The starting design is a 65-residue minibinder modelled against ISSo9, a nucleotidyltransferase domain protein from Micrococcales.

Starting design: MKRRKLSWEEIEKLLNEKAKKLGIEVEEGDLEIIEYASPEGTREFKRFIRKLLKILEEQEEEEEQ

Target: MSDLRARRQAAGLTQAELAARAGTARPNIAAYESGAKVPSPEVLARLLEAMRPRPSDALAGNESAVSELARKFGAERLRVFGSTAKGIDTPGSDLDLVVDLSPGTSFYSLVEMEDALSDLLGVPVDIISEPSATDEIREHARDLELPTSAA

The predicted pose of the binder on its target:
């Protein structure tokens, strides 16, 4: 709790911004940071979630590393869907990915890839395989492009 | 009394039963992916896999000790 201010500042947030994201008032943030109040476990969880990068921000500049790591686990194609693809993700959002896997790839590889990408990006990552995708997901999913020259 | 350890056959059976409950289709054995389930079902199945793999890991550690 004594580190809350340091964590907030490292996330680039003002007290007001953290309060808004966590669903609380700025004076409460000030009180938590000073030690005048101790947040409940539920409030602490919301504060910590609010200080995570948005999945969009975590992806920015990391697309090559993400693709390369995913290939190690059998990924042939990787797409973003959900709130991140729609541009409405928040610090509490998971990064939603759909992956096309090499034939014969097991669910175990999917689980391992998910953990590896989450560690790389510092956000929760949720990966589904292409066969489990709905028509809606396929329609709005966006390919993760390597940082090649924009056309 | 010591509980009987889960065999790989029992774990595969548990995974197949869970997948069936979630509407997920997998090949027998190494859980080769043939999914028709929802994204939500896939998330729950991944969580269940993690849980069972952790149990296996704990069993192996106890056996070595």
């Amino acid at each position: 709790m004594s580190d809350l201010r340091a964590r907030r500042q490292a996330a680039g947030l003002t007290q007001a911004e953290l309060a808004a994201r966590a669903g609380t008032a700025r004076p409460n943030i000030a009180a938590y940071e000073s030690g005048a109040k101790v947040p409940s476990p539920e409030v602490l969880a919301r504060l910590l979630e609010a200080m995570r990068p948005r999945p969009s921000d975590a992806l920015a500049g990391n697309e090559s590393a993400v693709s390369e790591l995913a290939r190690k686990f059998g990924a042939e194609r990787l797409r973003v869907f959900g709130s991140t693809a729609k541009g409405i993700d928040t610090p509490g959002s998971d990064l939603d990915l759909v992956v096309d896997l090499s034939p014969g790839t097991s669910f175990y590889s999917l689980v391992e890839m998910e953990d590896a990408l989450s560690d790389l990006l510092g956000v929760p990552v949720d990966i589904i395989s292409e066969p489990s995708a709905t028509d809606e997901i396929r329609e709005h999913a966006r390919d993760l492009e390597l940082p090649t020259s924009a056309a | 009394m010591k509980r009987r350890k889960l065999s790989w056959e029992e774990i595969e059976k548990l995974l197949n039963e869970k997948a069936k409950k979630l509407g997920i289709e997998v090949e027998e054995g190494d859980l080769e992916i043939i999914e028709y389930a929802s994204p939500e079902g896939t998330r729950e199945f991944k969580r269940f896999i993690r849980k069972l793999l952790k149990i296996l890991e704990e069993q192996e550690e106890e056996e070595e000790q």

The binder's second strand forms backbone hydrogen bonds with target T105 and F107, and several hydrophobic side chains surround the F107 ring. Its second helix presents R43, K46 and R50 to the target's acidic E114, D115 and D126. Throughout, residues numbered above 100 belong to the target and the rest to the binder.

All structures and binding effects here are computed, not measured. Each design is made from, and compared with, the best so far, called the incumbent.

## Design 1

Q: E32 contacts G104, I33 hydrogen-bonds to T105, Y36 grazes P131, and both I33 and F45 rest against F107. Is predicted binding increased, decreased or unchanged by E32G+I33R+Y36M+F45D?

A: Decreased, and the starting design stays. No reliable pose emerges. Putting charges in place of two hydrophobic neighbours of F107 probably spoils the ring's shelter.

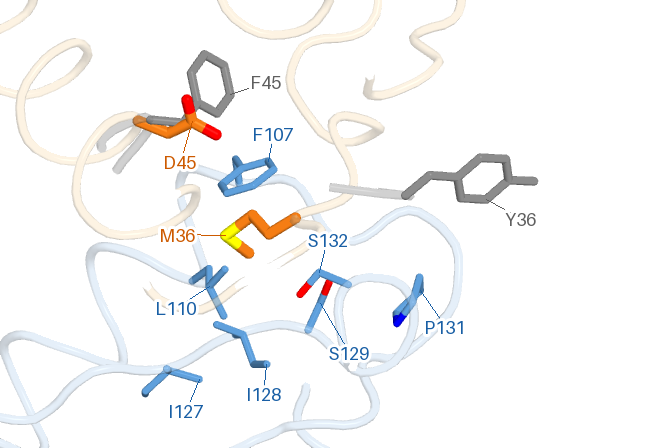
Y36M+F45D is overlaid on the earlier pose near target F107 and P131, with old side chains gray, new ones orange and target residues blue. Dashes in these pictures mark polar contacts in a single prediction; the discussion ignores those that don't recur across predictions.

## Design 2

Q: D30 skims S106 and Y108, L31 contacts F107 and Y108, and T42 touches F107 and I128. With D30N+L31D+T42E, would the modelled complex be more or less stable?

A: Much more stable, making this the incumbent. E42 hydrogen-bonds to S129, including its backbone, and to S132. D31 keeps the backbone bond to F107, N30 remains peripheral, and I33 loses its bond to T105. A carboxylate suits serine hydroxyls, and aspartate may suit the start of the target helix at F107, but no replacement is tested alone.

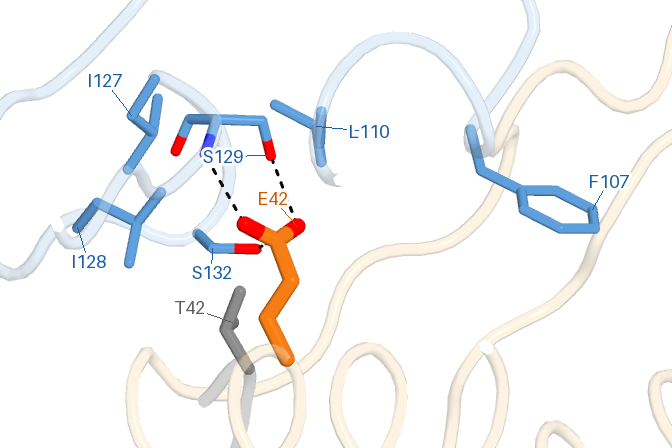
T42E is shown with target I128, S129 and S132.

## Design 3

Q: I11 grazes Y108, N30 skims G104 and S106, Y36 meets P131, and E42 bonds to S129 and S132. Tell me what I11E+N30Y+Y36F+E42Q does to predicted affinity.

A: Lowers it sharply, leaving the binder's placement uncertain. Glutamine has glutamate's reach without its charge, so it may hold the serines less well, though the other replacements could also contribute.

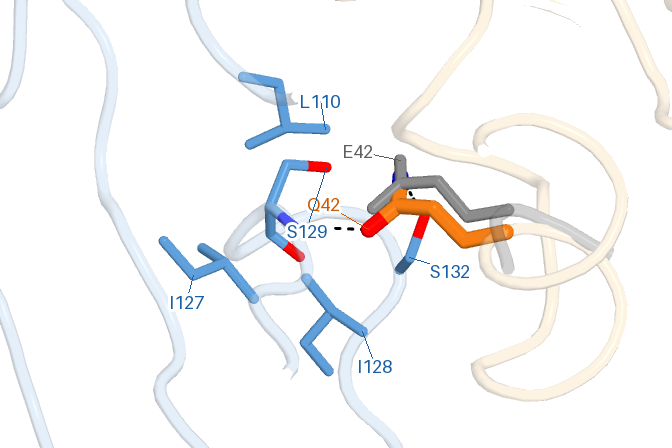
E42Q appears beside target S129 and S132.

## Design 4

Q: E42 engages the serine pair, while R50 forms salt bridges with E114 and D115. Classify the predicted effect of E42N+R50E on binding as increased, decreased or unchanged.

A: Greatly decreased, with no dependable pose. Asparagine may be too short for the serines, and E50 probably repels its acidic neighbours on the target.

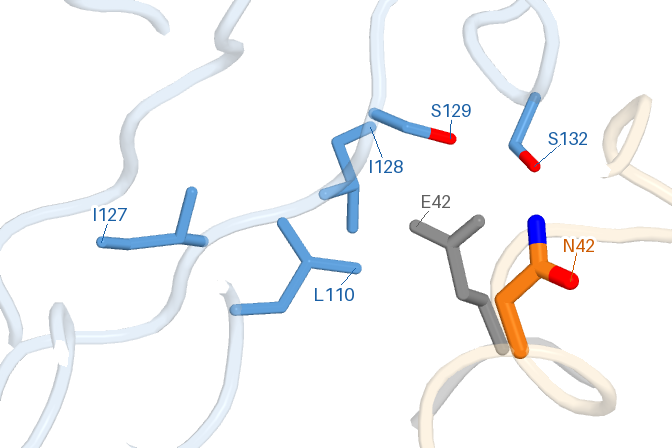
E42N is overlaid on the earlier pose near target S129 and S132.

## Design 5

Q: D31 lies against S106, F107 and Y108, A37 has a backbone hydrogen bond to S132, and R43 pairs with D126. If D31E+A37F+R43N went in, would the computed complex be more or less stable?

A: Far less stable. The new contacts cannot be assigned with confidence. N43 cannot form a salt bridge, and the larger side chains at 31 and 37 may disturb close backbone approaches.

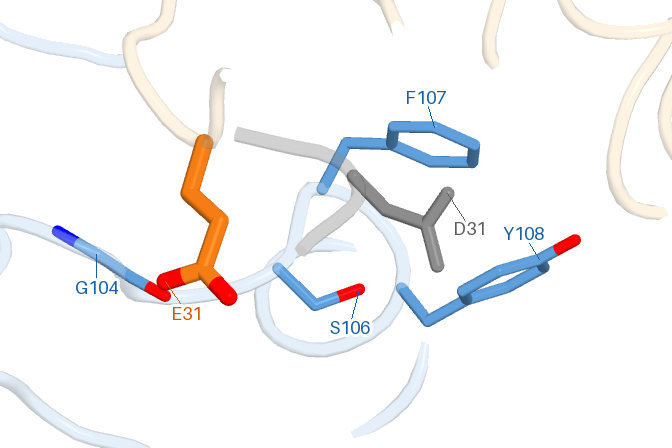
D31E is drawn with target S106, F107 and Y108.

## Design 6

Q: Y36 rests on P131, and R50 touches V111 while pairing with E114 and D115. What does Y36V+R50K do to expected affinity?

A: Raises it, and both replacements carry forward. V36 contacts P131 and S132, while K50 preserves arginine's partners. Elsewhere, E32 reaches P103 and E42 reaches L110, but D31 leaves Y108. Compact, strand-favoring valine may fit better, though its contribution cannot be separated from lysine's.

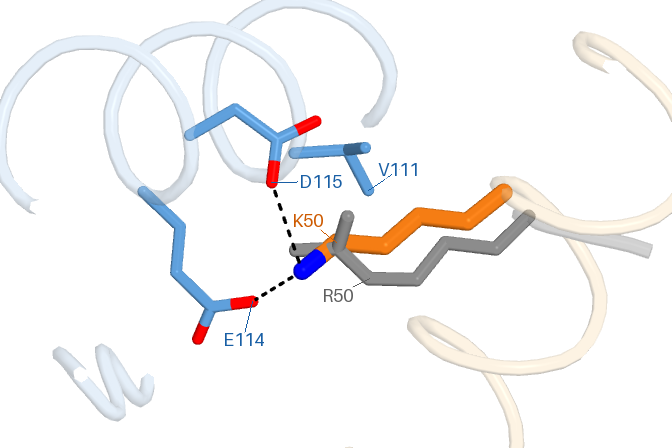
R50K is shown with target V111, E114 and D115.

## Design 7

Q: In the first helix, L15 contacts F107 and Y108, while N16 and K20 have no consistent partner. In the second, I49 meets both rings and V111. Classify the predicted effect of L15N+N16Y+K20R+I49V on binding.

A: Increased, giving a new incumbent. N15 stays against F107 and hydrogen-bonds to Y108, and V49 keeps isoleucine's partners. Y16 only brushes F107, R20 stays unengaged, and E42 loses L110. An amide partner for the tyrosine plausibly helps, but is not isolated here.

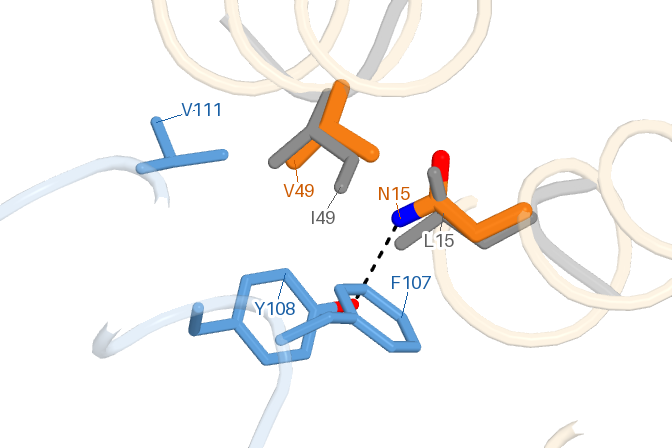
L15N+I49V appears with target F107, Y108 and V111.

## Design 8

Q: P39 contacts I128 and T134, K50 pairs with E114 and D115, and L53 leans on Y108. Would P39V+K50Q+L53Y make the modelled complex more or less stable?

A: Less stable. V39 trades T134 for S132, Q50 turns the salt bridges into hydrogen bonds, and Y53 adds contact with V111 and a bond to E112. Those additions may not repay the lost charge, or the loss of proline near the helix's start.

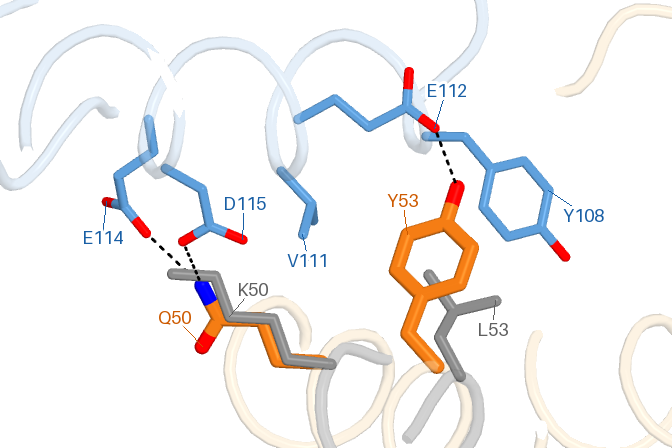
K50Q+L53Y is drawn with target Y108, E112, E114 and D115.

## Design 9

Q: V26 borders F107, and D31 bonds to that residue's backbone. Tell me what V26S+D31E does to computed affinity.

A: Lowers it greatly, and no trustworthy pose results. Serine probably gives F107 poorer cover. D31E also features in Design 5, which suggests, without proving, that the longer acid fits badly.

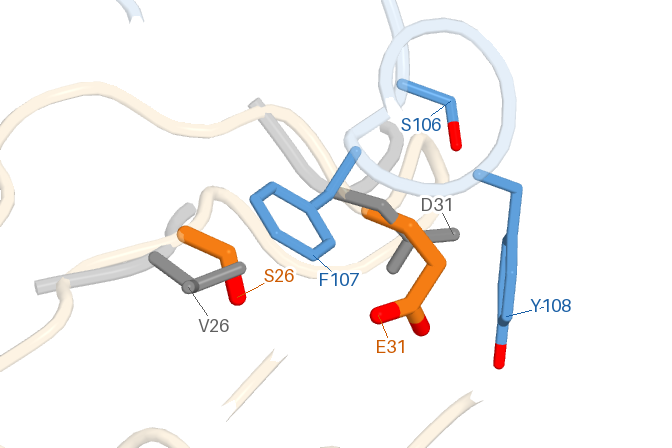
V26S+D31E is shown near target S106, F107 and Y108.

## Design 10

Q: N30 skims the target's G104–S106 loop, D31 bonds to F107, and E32 contacts P103 and bonds to G104. Is predicted binding increased, decreased or unchanged by N30T+D31N+E32L?

A: Strongly decreased. T30 disengages and N31 keeps only glancing contacts, while L32 takes over the backbone bond to F107 and touches Y108. The strand appears to slip in register: I34 now meets F107, and N15, V26 and I33 all lose it.

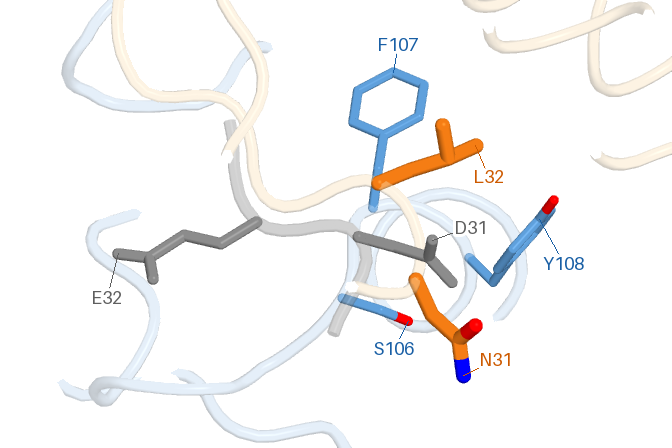
D31N+E32L appears by target S106, F107 and Y108, with the old binder overlaid on the new pose.

## Design 11

Q: E12 grazes Y108, E32 engages P103 and G104, and I34 brushes P131. With E12D+E32D+I34V, would the predicted complex be more or less stable?

A: Much less stable. D32 keeps the G104 bond but loses P103, D12 gains a hydrogen bond to Y108, V34 remains marginal, and Y16 settles against F107. These modest shifts do not explain so large a drop.

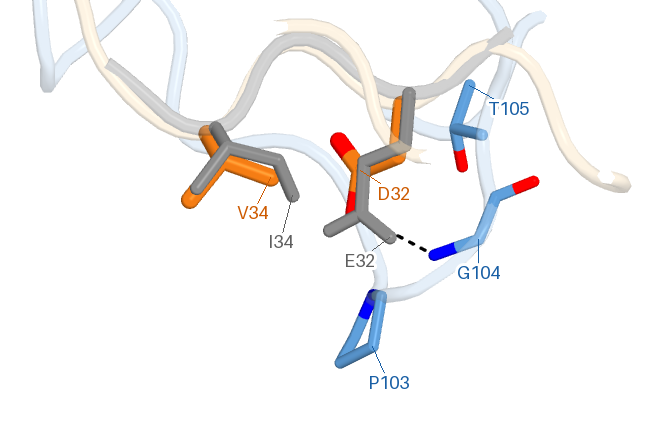
E32D+I34V is drawn with target P103, G104 and T105.

## Design 12

Q: D31 bonds to F107, V49 contacts F107, Y108 and V111, and L53 touches Y108. What does D31Y+V49F+L53M do to expected affinity?

A: Lowers it steeply. F49 and M53 keep their predecessors' partners, but Y31 loses the backbone bond. W8 parts from Y108, and N15 loses its hold on both rings. The added bulk may push the first helix away.

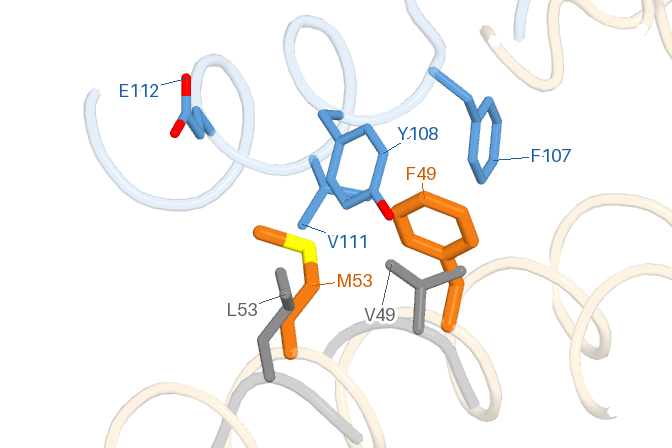
V49F+L53M is shown beside target F107, Y108 and V111.

## Design 13

Q: N15 touches F107 and bonds to Y108, E32 bonds to G104, and E35 grazes P131. Classify the computed effect of N15Y+E32Y+E35F on binding.

A: Greatly decreased. Y15 rests on Y108 and Y32 spreads over L101, P103, G104 and T105, but neither keeps its hydrogen bond. F35 finds no steady partner. Positions 15, 26 and 31 stop pressing against F107, which probably outweighs the broader loop contact.

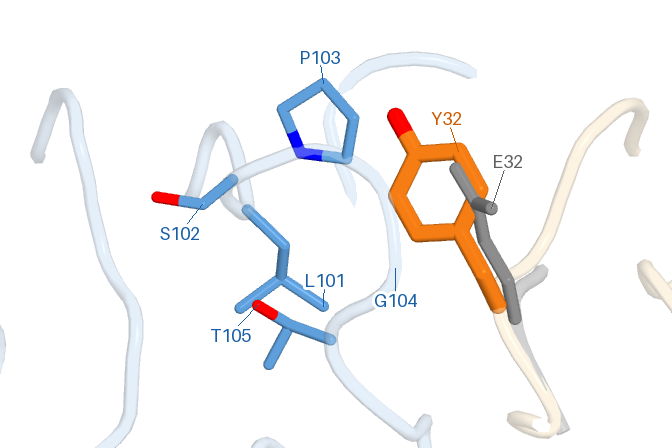
E32Y appears with target L101, P103, G104 and T105.

## Design 14

Q: I33 lies against F107, and E42 bonds to S129 and S132. If I33Y+E42L went in, would the modelled complex be more or less stable?

A: Far less stable. Y33 adds L101, S129 and P131 and restores the backbone bond to T105. L42 contacts L110 and I128, but its side chain cannot hydrogen-bond. Losing the serine bonds is a likely cost, as are lost contacts at V26, E32 and V36.

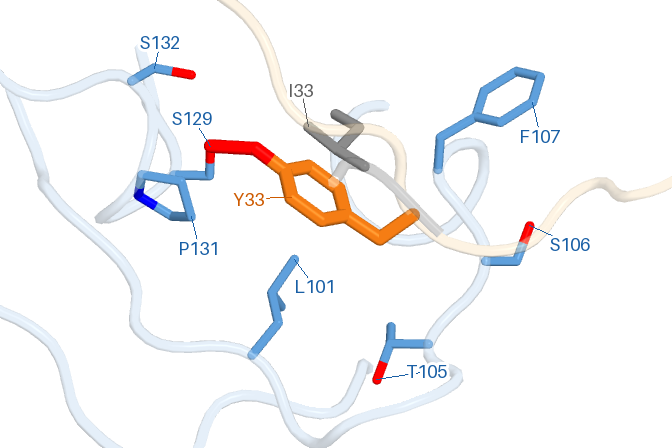
I33Y is drawn with target L101, T105, F107, S129 and P131.

## Design 15

Q: E32 bonds to G104, E42 holds the serines, and V49 sits among F107, Y108 and V111. Tell me what E32L+E42L+V49W does to predicted affinity.

A: Lowers it sharply, with the binding pose unresolved. The leucines remove hydrogen-bonding groups, and tryptophan may overcrowd a site that accommodates valine or isoleucine.

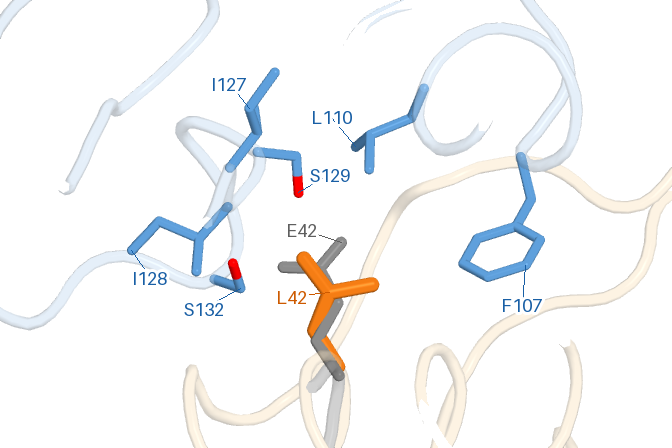
E42L is shown near target L110, I128, S129 and S132.

## Design 16

Q: W8 contacts Y108, N15 engages F107 and Y108, and P39 meets I128 and T134. Is expected binding increased, decreased or unchanged by W8L+N15F+P39W?

A: Strongly decreased. L8 disengages, F15 touches Y108 without a hydrogen bond, and W39 shifts to S132. V26 and D31 no longer press against F107, although E42 and K46 now do. The bulky newcomers may unseat the binder.

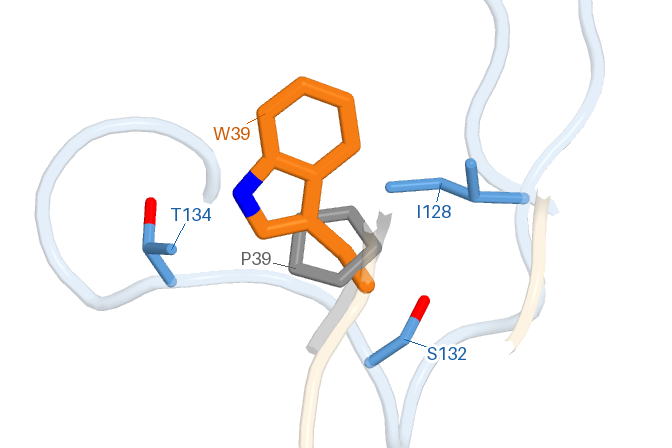
P39W appears with target I128, S132 and T134.

## The overall best

Design 7 finishes as the incumbent and is predicted to bind far better than the start, with a confidently modelled interface. It carries D30N+L31D+T42E, Y36V+R50K and L15N+N16Y+K20R+I49V.

Final design: MKRRKLSWEEIEKLNYEKARKLGIEVEEGNDEIIEVASPEGEREFKRFVKKLLKILEEQEEEEEQ

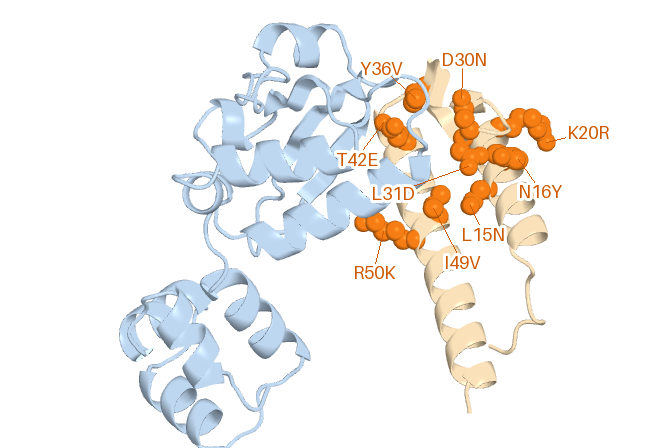
The final complex shows the target in pale blue and the binder in pale orange, with side chains that differ from the start as orange spheres.

## What the target wants

Because the replacements come in groups, preferences at single positions are inferences. The predictions favor a snug hydrophobic surround for target F107 and Y108, built from binder W8, V26, I33, F45, V49 and L53, with N15 offering Y108 a hydrogen bond. Along the second strand they favor a short acid at 31, beside the backbone bond to F107, and glutamate at 32, reaching P103 and G104.

Near the target's S129 and S132 they favor glutamate at 42, with compact V36 and P39 close by. Positive side chains at 43, 46 and 50 complement E114, D115 and D126.

The predictions disfavor polar or charged residues at 26, 33 and 45, removing the charge at 42, 43 or 50, and large aromatics at 15, 31, 39 or 49. Extra contact from a bigger side chain tends not to pay when it costs existing hydrogen bonds or loosens the fit around F107.